The binder covered a mostly helical surface on a RidA family protein from Pseudomonadota, where charged side chains lay among threonines and alanines, flanked by loops. The binder was a nanobody of 117 residues, numbered sequentially rather than by an antibody scheme. All structures and effects described here came from prediction, not measurement, and real binding may differ.

Target: MTSLQNALAATVLVLCTSGGAMAQAVIHNQDDANSPFAGSVIVPPGYTTYYISGSGPTVTNLNAPKDSIESFGDTATQTRTTLEGLKAKMEKLGVGFGDVVQARVYLAADPMNGGKMNPAAMNATWKTFFGTTAQPNKPARATIEAANLVKRGALVEIEFVAAKMVTPKR

Starting nanobody: QVQLQESGGGLVQPGGSLRLSCAASGSISSINKMGWYRQAPGKQRELVAAIYSDGFTIYADSVKGRFTISRDNAKNTVYLQMNSLKPEDTAVYYCTATDFAKRKTYWGQGTQVTVSS

The two are predicted to dock like this:
């Protein structure tokens, strides 16, 4: 009597454990708390990939000339408005910053930083959007200095790839 | 045309606190950002913290959680509260003010902070 009930319970437990075909989570390898990016990001099968076109800054000073550094602000200001714009664009796609798996940051020389790119200001701003208590995930990321950006007055352009598990309907 | 007057530097033991102040005067109505940089001997000058006219703040990693930037708009003064000071914080600290329209950053003369036992 007892051994048969134990055999059935063991069978159920084995089936439950062997039935672990649930989708695996995205793995953000980001053990360095001070780093603005993950060392790597691993996307398992079953995720939809979103390629999100590079975005630049929006105007913060309407009194400055159109398409000028002065109208968009310094590197930190341009990073903030670029990320705010990306957040809004991504919301229309149904993805958030926690879904970003890869980022590319393109910086131009900042005349308010001695004519050099300002990765410190970009990173300080970036960390208000990624790796926070409210949004702990970080993407894999590269940052380079470009000779120019296409939009006049832009010091920052940011390009994202996101991945999210989308449950089919109908 | 913008003058910056720093105060509050000095010698302090590790784990101690200091509060730096920087008062701006002159043609200040168009200043978009104020902040603090520091330079230790033999090192490049680095950002410490900045505060924008809309209240947005940024911090260097090395000071985040220990330092707090704030401002009093009525006095055109920014403050840097520096807590849990470490020997690595030893540097000359410079106040800055930036006018985006003029592409001009104004610098204070610097104030020495020394963290030593």
């Amino acid at each position: 009597m007892t051994s048969l009930q134990n055999a059935l319970a063991a069978t159920v437990l084995v089936l439950c454990t062997s039935g672990g075909a649930m989708a695996q989570a995205v793995i953000h390898n980001q053990d360095d708390a001070n780093s603005p990016f993950a060392g790597s990001v691993i996307v398992p099968p079953g995720y939809t990939t979103y390629y999100i076109s590079g975005s630049g800054p929006t105007v913060t000073n309407l009194n400055a000339p159109k398409d000028s550094i002065e109208s968009f602000g310094d590197t930190a200001t341009q990073t903030r408005t670029t990320l705010e714009g990306l957040k809004a664009k991504m919301e229309k796609l149904g993805v958030g910053f926690g879904d970003v798996v890869q980022a590319r940051v393109y910086l131009a020389a900042d005349p308010m930083n001695g004519g050099k790119m300002n990765p410190a200001a970009m990173n300080a701003t970036w960390k208000t959007f990624f790796g926070t208590t409210a949004q702990p995930n970080k993407p894999a990321r590269a940052t380079i200095e470009a000779a120019n950006l296409v939009k006049r007055g832009a010091l920052v352009e940011i390009e994202f790839v996101a991945a999210k598990m989308v449950t089919p309907k109908r | 045309q913008v003058q910056l007057q720093e105060s509050g530097g000095g010698l302090v033991q590790p784990g101690g606190s200091l509060r730096l102040s920087c008062a701006a005067s002159g043609s200040i109505s168009s200043i978009n950002k104020m902040g603090w940089y520091r330079q230790a001997p033999g090192k490049q000058r680095e950002l410490v913290a900045a505060i924008y006219s809309d209240g947005f703040t940024i911090y260097a990693d090395s000071v985040k959680g220990r330092f707090t930037i704030s401002r009093d708009n009525a006095k055109n003064t920014v403050y840097l509260q520096m807590n849990s000071l470490k020997p690595e914080d030893t540097a000359v600290y410079y106040c800055t003010a930036t006018d985006f329209a003029k592409r001009k950053t104004y610098w204070g003369q610097g104030t020495q902070v020394t963290v030593s036992s």

Initially, the binder's K33 (CDR1) and Y52 (CDR2) engaged target D74. In CDR2, D54 paired with target R80, F56 lay against R80 and T125, and I58 against A121, A124 and T125. Framework D61 paired with target K127. In CDR3, T98 and F100 met target M112, F100 also covered G73 and D74, and R103 reached I69 and E70. Each trial altered the template, meaning the best design up to that point.

Trial 1, T57S, was predicted to be neutral, and the template was kept. Neither side chain at this CDR2 position made lasting contact with the target, so losing a methyl group probably mattered little.

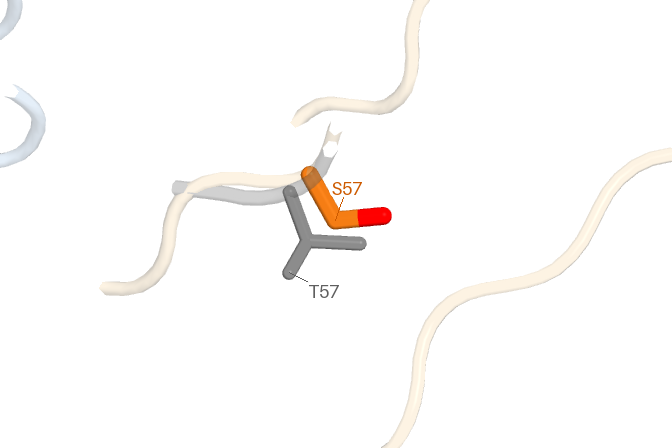
The T57S site, with no target residue near enough to draw; close-ups show old side chains in gray, new ones in orange and target residues in blue. Only one of the repeated predictions is pictured each time, with dashes for its possible hydrogen bonds; the text goes by what most predictions agree on, which may be fewer bonds.

In trial 2, F56W raised predicted affinity and entered the template. Tryptophan retained the contacts with target R80 and T125 and added A76 and T77, although binder R103 stopped packing against E70. The larger ring plausibly covered more of the helical surface.

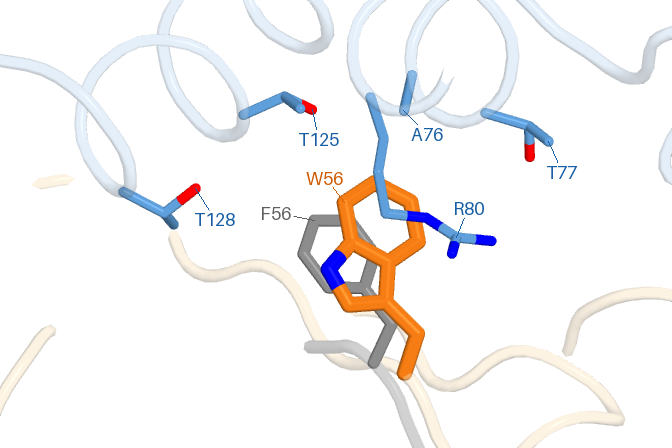
F56W with target A76, T77, R80, T125 and T128.

Y52T, in trial 3, was predicted to be harmless but was not retained. Tyrosine had packed against and hydrogen-bonded to target D74, whereas threonine only grazed T77 and R80. Binder W56 also lost A76 and T77. New contacts from I58 to target T125, F100 to T77 and R103 to E70 may have compensated.

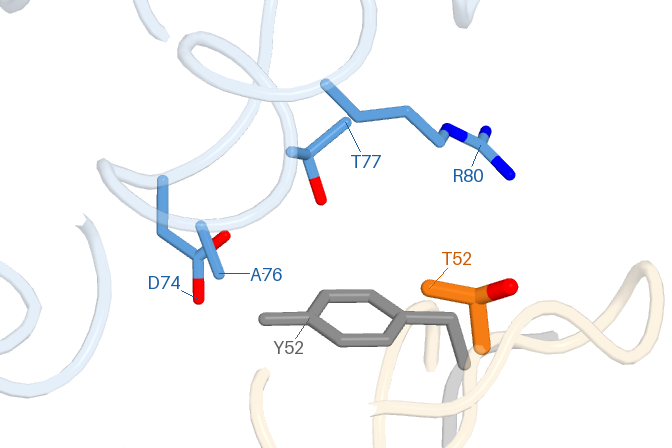
Y52T with target D74, A76, T77 and R80.

Trial 4 introduced F100I, which the calculation disfavored. Isoleucine met the same target residues, G73, D74 and M112, while binder W56 lost T77. These contacts explained little, but a flat ring may lie better than a branched chain over the backbone exposed at a glycine.

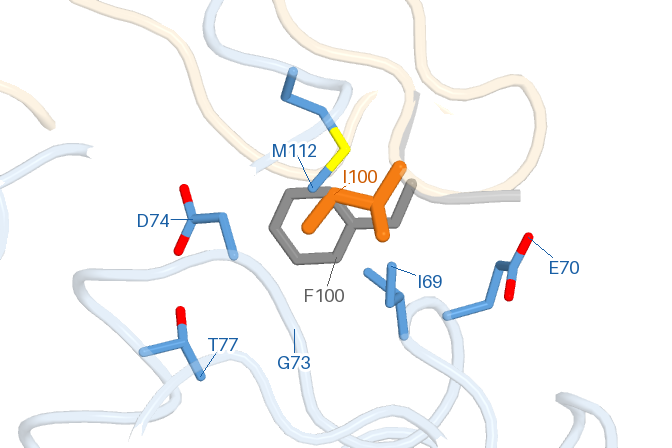
F100I with target I69, E70, G73, D74, T77 and M112.

With W56D in trial 5, predicted affinity fell sharply. The model could not place the binder reliably. Aspartate presumably could not replace the broad ring that had covered target A76, T77, R80 and T125, despite the positive charge on R80.

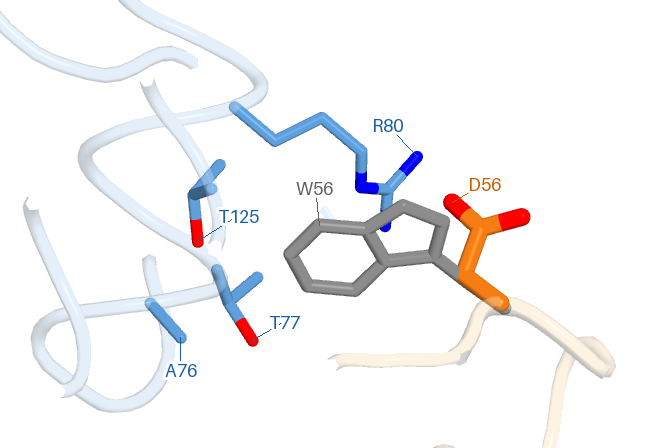
W56D overlaid on the template's pose, with target A76, T77, R80 and T125.

Trial 6, Y52R/Y59N, was predicted to be strongly deleterious, and no dependable binding geometry emerged. Binder Y52 had bonded to target D74, while Y59 in CDR2 had only brushed A124. Arginine might have been repelled by target R80, but the two effects could not be separated.

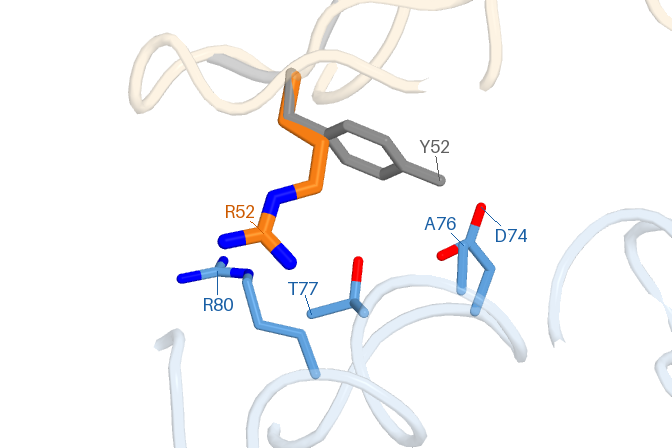
Y52R overlaid on the template's pose, with target D74, A76, T77 and R80.

In trial 7, Y52D/Y59A/R103S was predicted to diminish binding greatly, again leaving the binder's position uncertain. It removed the tyrosines beside target D74 and A124 and the arginine resting on I69 and P111. Shortening all three side chains may have cost too much surface, though none could be singled out.

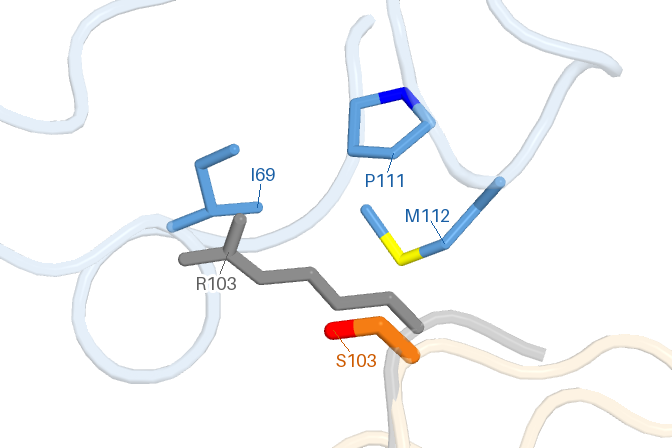
R103S overlaid on the template's pose, with target I69, P111 and M112.

The calculation strongly disfavored I58V/F100W/K104R in trial 8 and produced no reliable complex. In the template, I58 had rested on target A124, F100 on G73, D74 and M112, and K104 in CDR3 had skimmed M112. Tryptophan may have been too bulky, but the other substitutions could also have contributed.

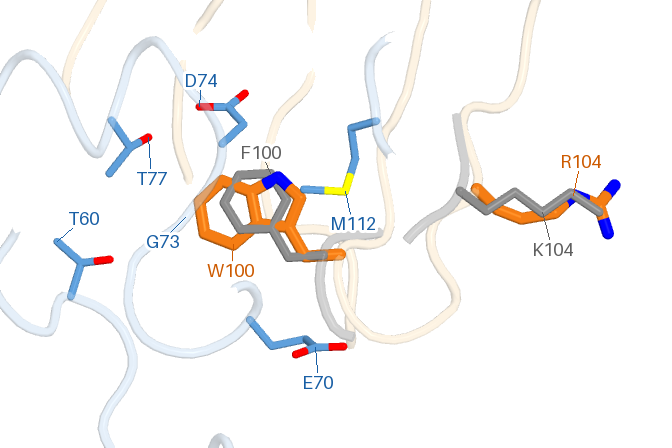
F100W and K104R with target T60, E70, G73, D74, T77 and M112.

K33N, in trial 9, was predicted to boost binding and was carried forward. The salt bridge from this CDR1 position to target D74 became a hydrogen bond. A short, neutral amide may have satisfied the aspartate at a lower cost than immobilizing and partly desolvating a lysine.

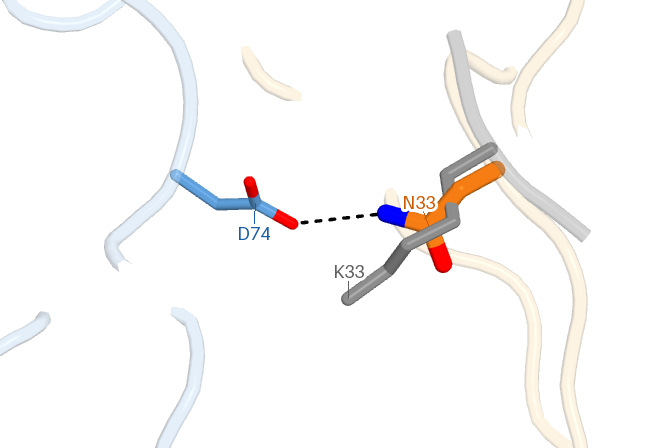
K33N with target D74.

Trial 10 combined I58L/F100R and was predicted to be harmful. Leucine added target T125 to the A124 contact. Arginine kept G73 and M112, left D74, and hydrogen-bonded to the T60 side chain and the backbones of T60 and E70. The added bonds may not have repaid the loss of the ring, although leucine's share was unresolved.

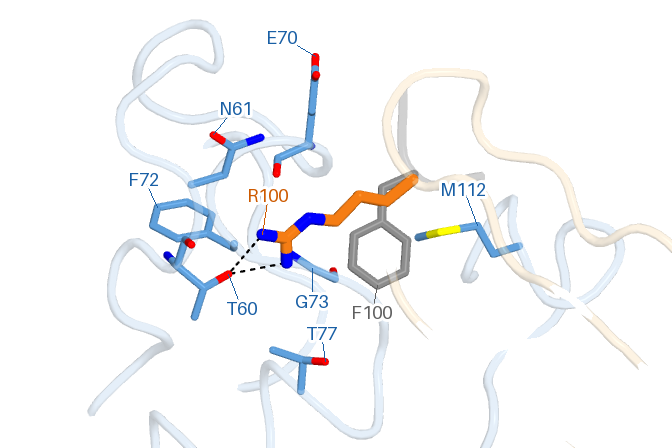
F100R with target T60, N61, E70, F72, G73, T77 and M112.

Trial 11 applied W56D to the template carrying N33, and predicted affinity dropped steeply. The binder adopted a different pose, with aspartate forming a salt bridge to target K66 in place of tryptophan's packing on A76, R80 and T125. This suggested that the ring helped hold the original orientation.

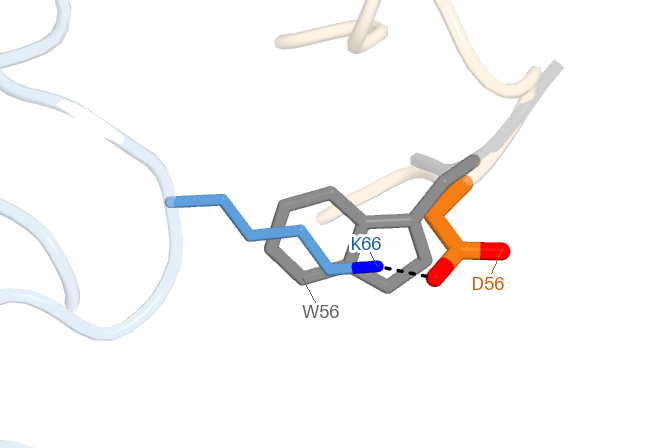
W56D with target K66, the template overlaid on the variant's pose.

In trial 12, Y52E was predicted to be beneficial and joined the template. Glutamate gave up target D74, instead packing against and hydrogen-bonding to T77 and forming a salt bridge with R80. Binder N33 gained a hydrogen bond to T77, and R103 packed against I69. Glutamate apparently had the reach and charge to suit this polar patch.

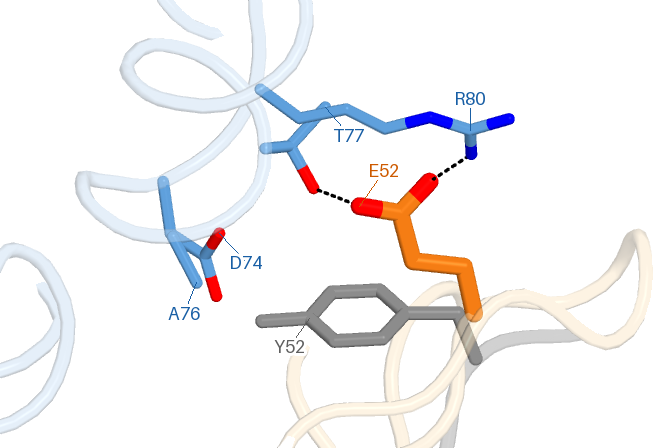
Y52E with target D74, A76, T77 and R80.

I58L/F100E/K104D, in trial 13, was predicted to be very harmful, and the binder had no well-defined placement. Previously, I58 had met target A124 and T125, F100 had covered E70, G73, D74 and M112, and K104 had grazed M112. New negative charges near E70 and D74 were plausibly repulsive, though no substitution was tested alone.

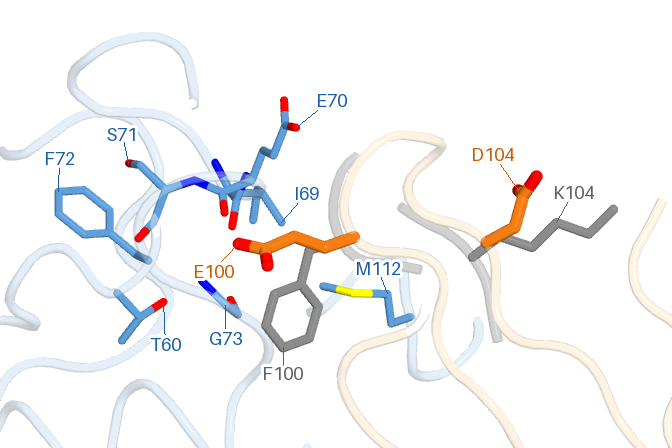
F100E and K104D overlaid on the template's pose, with target T60, I69, E70, S71, F72, G73 and M112.

Predicted affinity rose with I28T/W56F/D99A in trial 14, and all three were kept. Position 28 in CDR1 made no steady contact, and position 99 in CDR3 remained at the edge of target M112. The restored F56 held R80 and T128 but not T125. Binder F100 gained target T77 and R103 gained E70, while A101 lost E70. Removing an acid near the acidic patch may have helped, but the contacts did not identify a cause, and phenylalanine was not shown to surpass tryptophan.

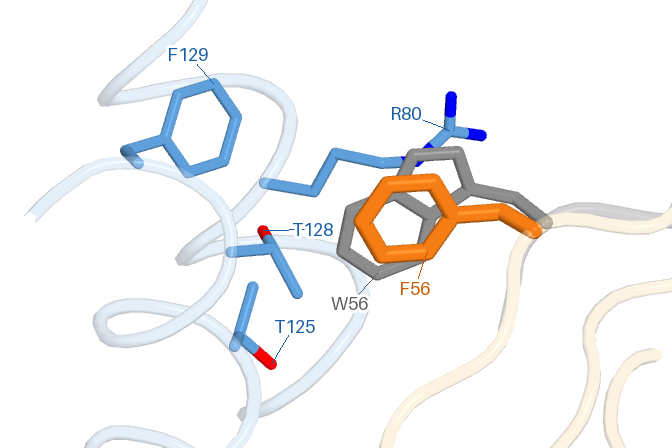
W56F with target R80, T125, T128 and F129.

Trial 15, F100V, was predicted to diminish binding severely. Valine kept target E70 and G73 and picked up I69 and M112, but lost D74 and T77, while binder R103 no longer packed against E70. Like isoleucine, it appeared to be a poor replacement for a ring lying along this helix.

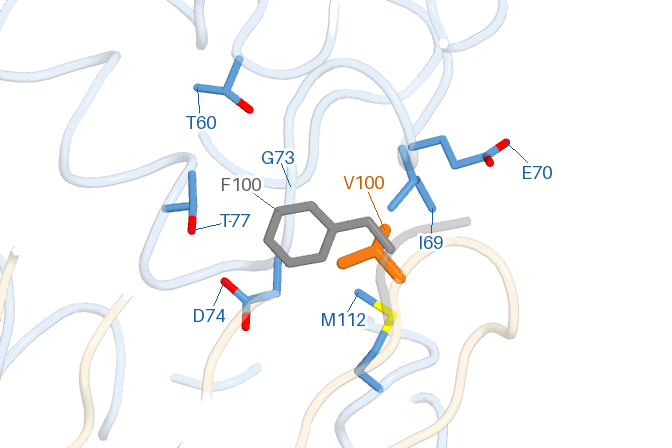
F100V with target T60, I69, E70, G73, D74, T77 and M112.

In trial 16, E52F/T57S was favored by the calculation and became the template. Phenylalanine exchanged glutamate's hydrogen bond and salt bridge for packing against target A76, T77 and R80. Serine, like threonine, only skimmed T128. Because T57S had been predicted to be neutral earlier, the ring was the likelier contributor, although it was not isolated on this template.

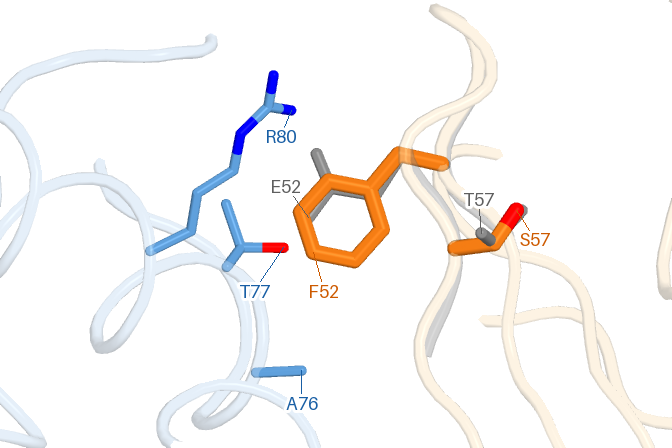
E52F and T57S with target A76, T77 and R80.

That design, I28T/K33N/Y52F/T57S/D99A relative to the start, was the best overall. It was predicted to bind far better than the starting nanobody, through a confidently modelled interface.

Final nanobody: QVQLQESGGGLVQPGGSLRLSCAASGSTSSINNMGWYRQAPGKQRELVAAIFSDGFSIYADSVKGRFTISRDNAKNTVYLQMNSLKPEDTAVYYCTATAFAKRKTYWGQGTQVTVSS

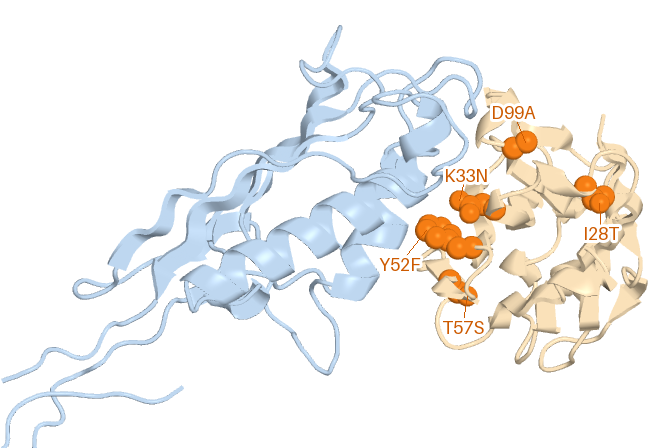
The final complex, with the target in pale blue, the binder in pale orange and side chains that differ from the start as orange spheres.

Overall, the predictions favored aromatic rings on the target's helices, supported by polar contacts. Binder position 100 was best served by phenylalanine over target E70, G73, D74, T77 and M112, and position 56 by phenylalanine or tryptophan against R80 and T125. Position 52 was more permissive: threonine was tolerated, glutamate was favored over tyrosine, and the best design placed phenylalanine against A76, T77 and R80. At position 33, asparagine bonding to target D74 and T77 was preferred to lysine.

The best design also had salt bridges from binder D54, D61 and R103 to target R80, K127 and E70, respectively, along with I58 on A124 and T125, T98 on D74 and M112, and T105 bonded to the M112 backbone. None of these positions was varied alone. The predictions argued most clearly against aspartate at binder position 56 and branched aliphatic side chains at 100. Charged residues or tryptophan at 100, and arginine or aspartate at 52, were also disfavored, but were tried only alongside other substitutions.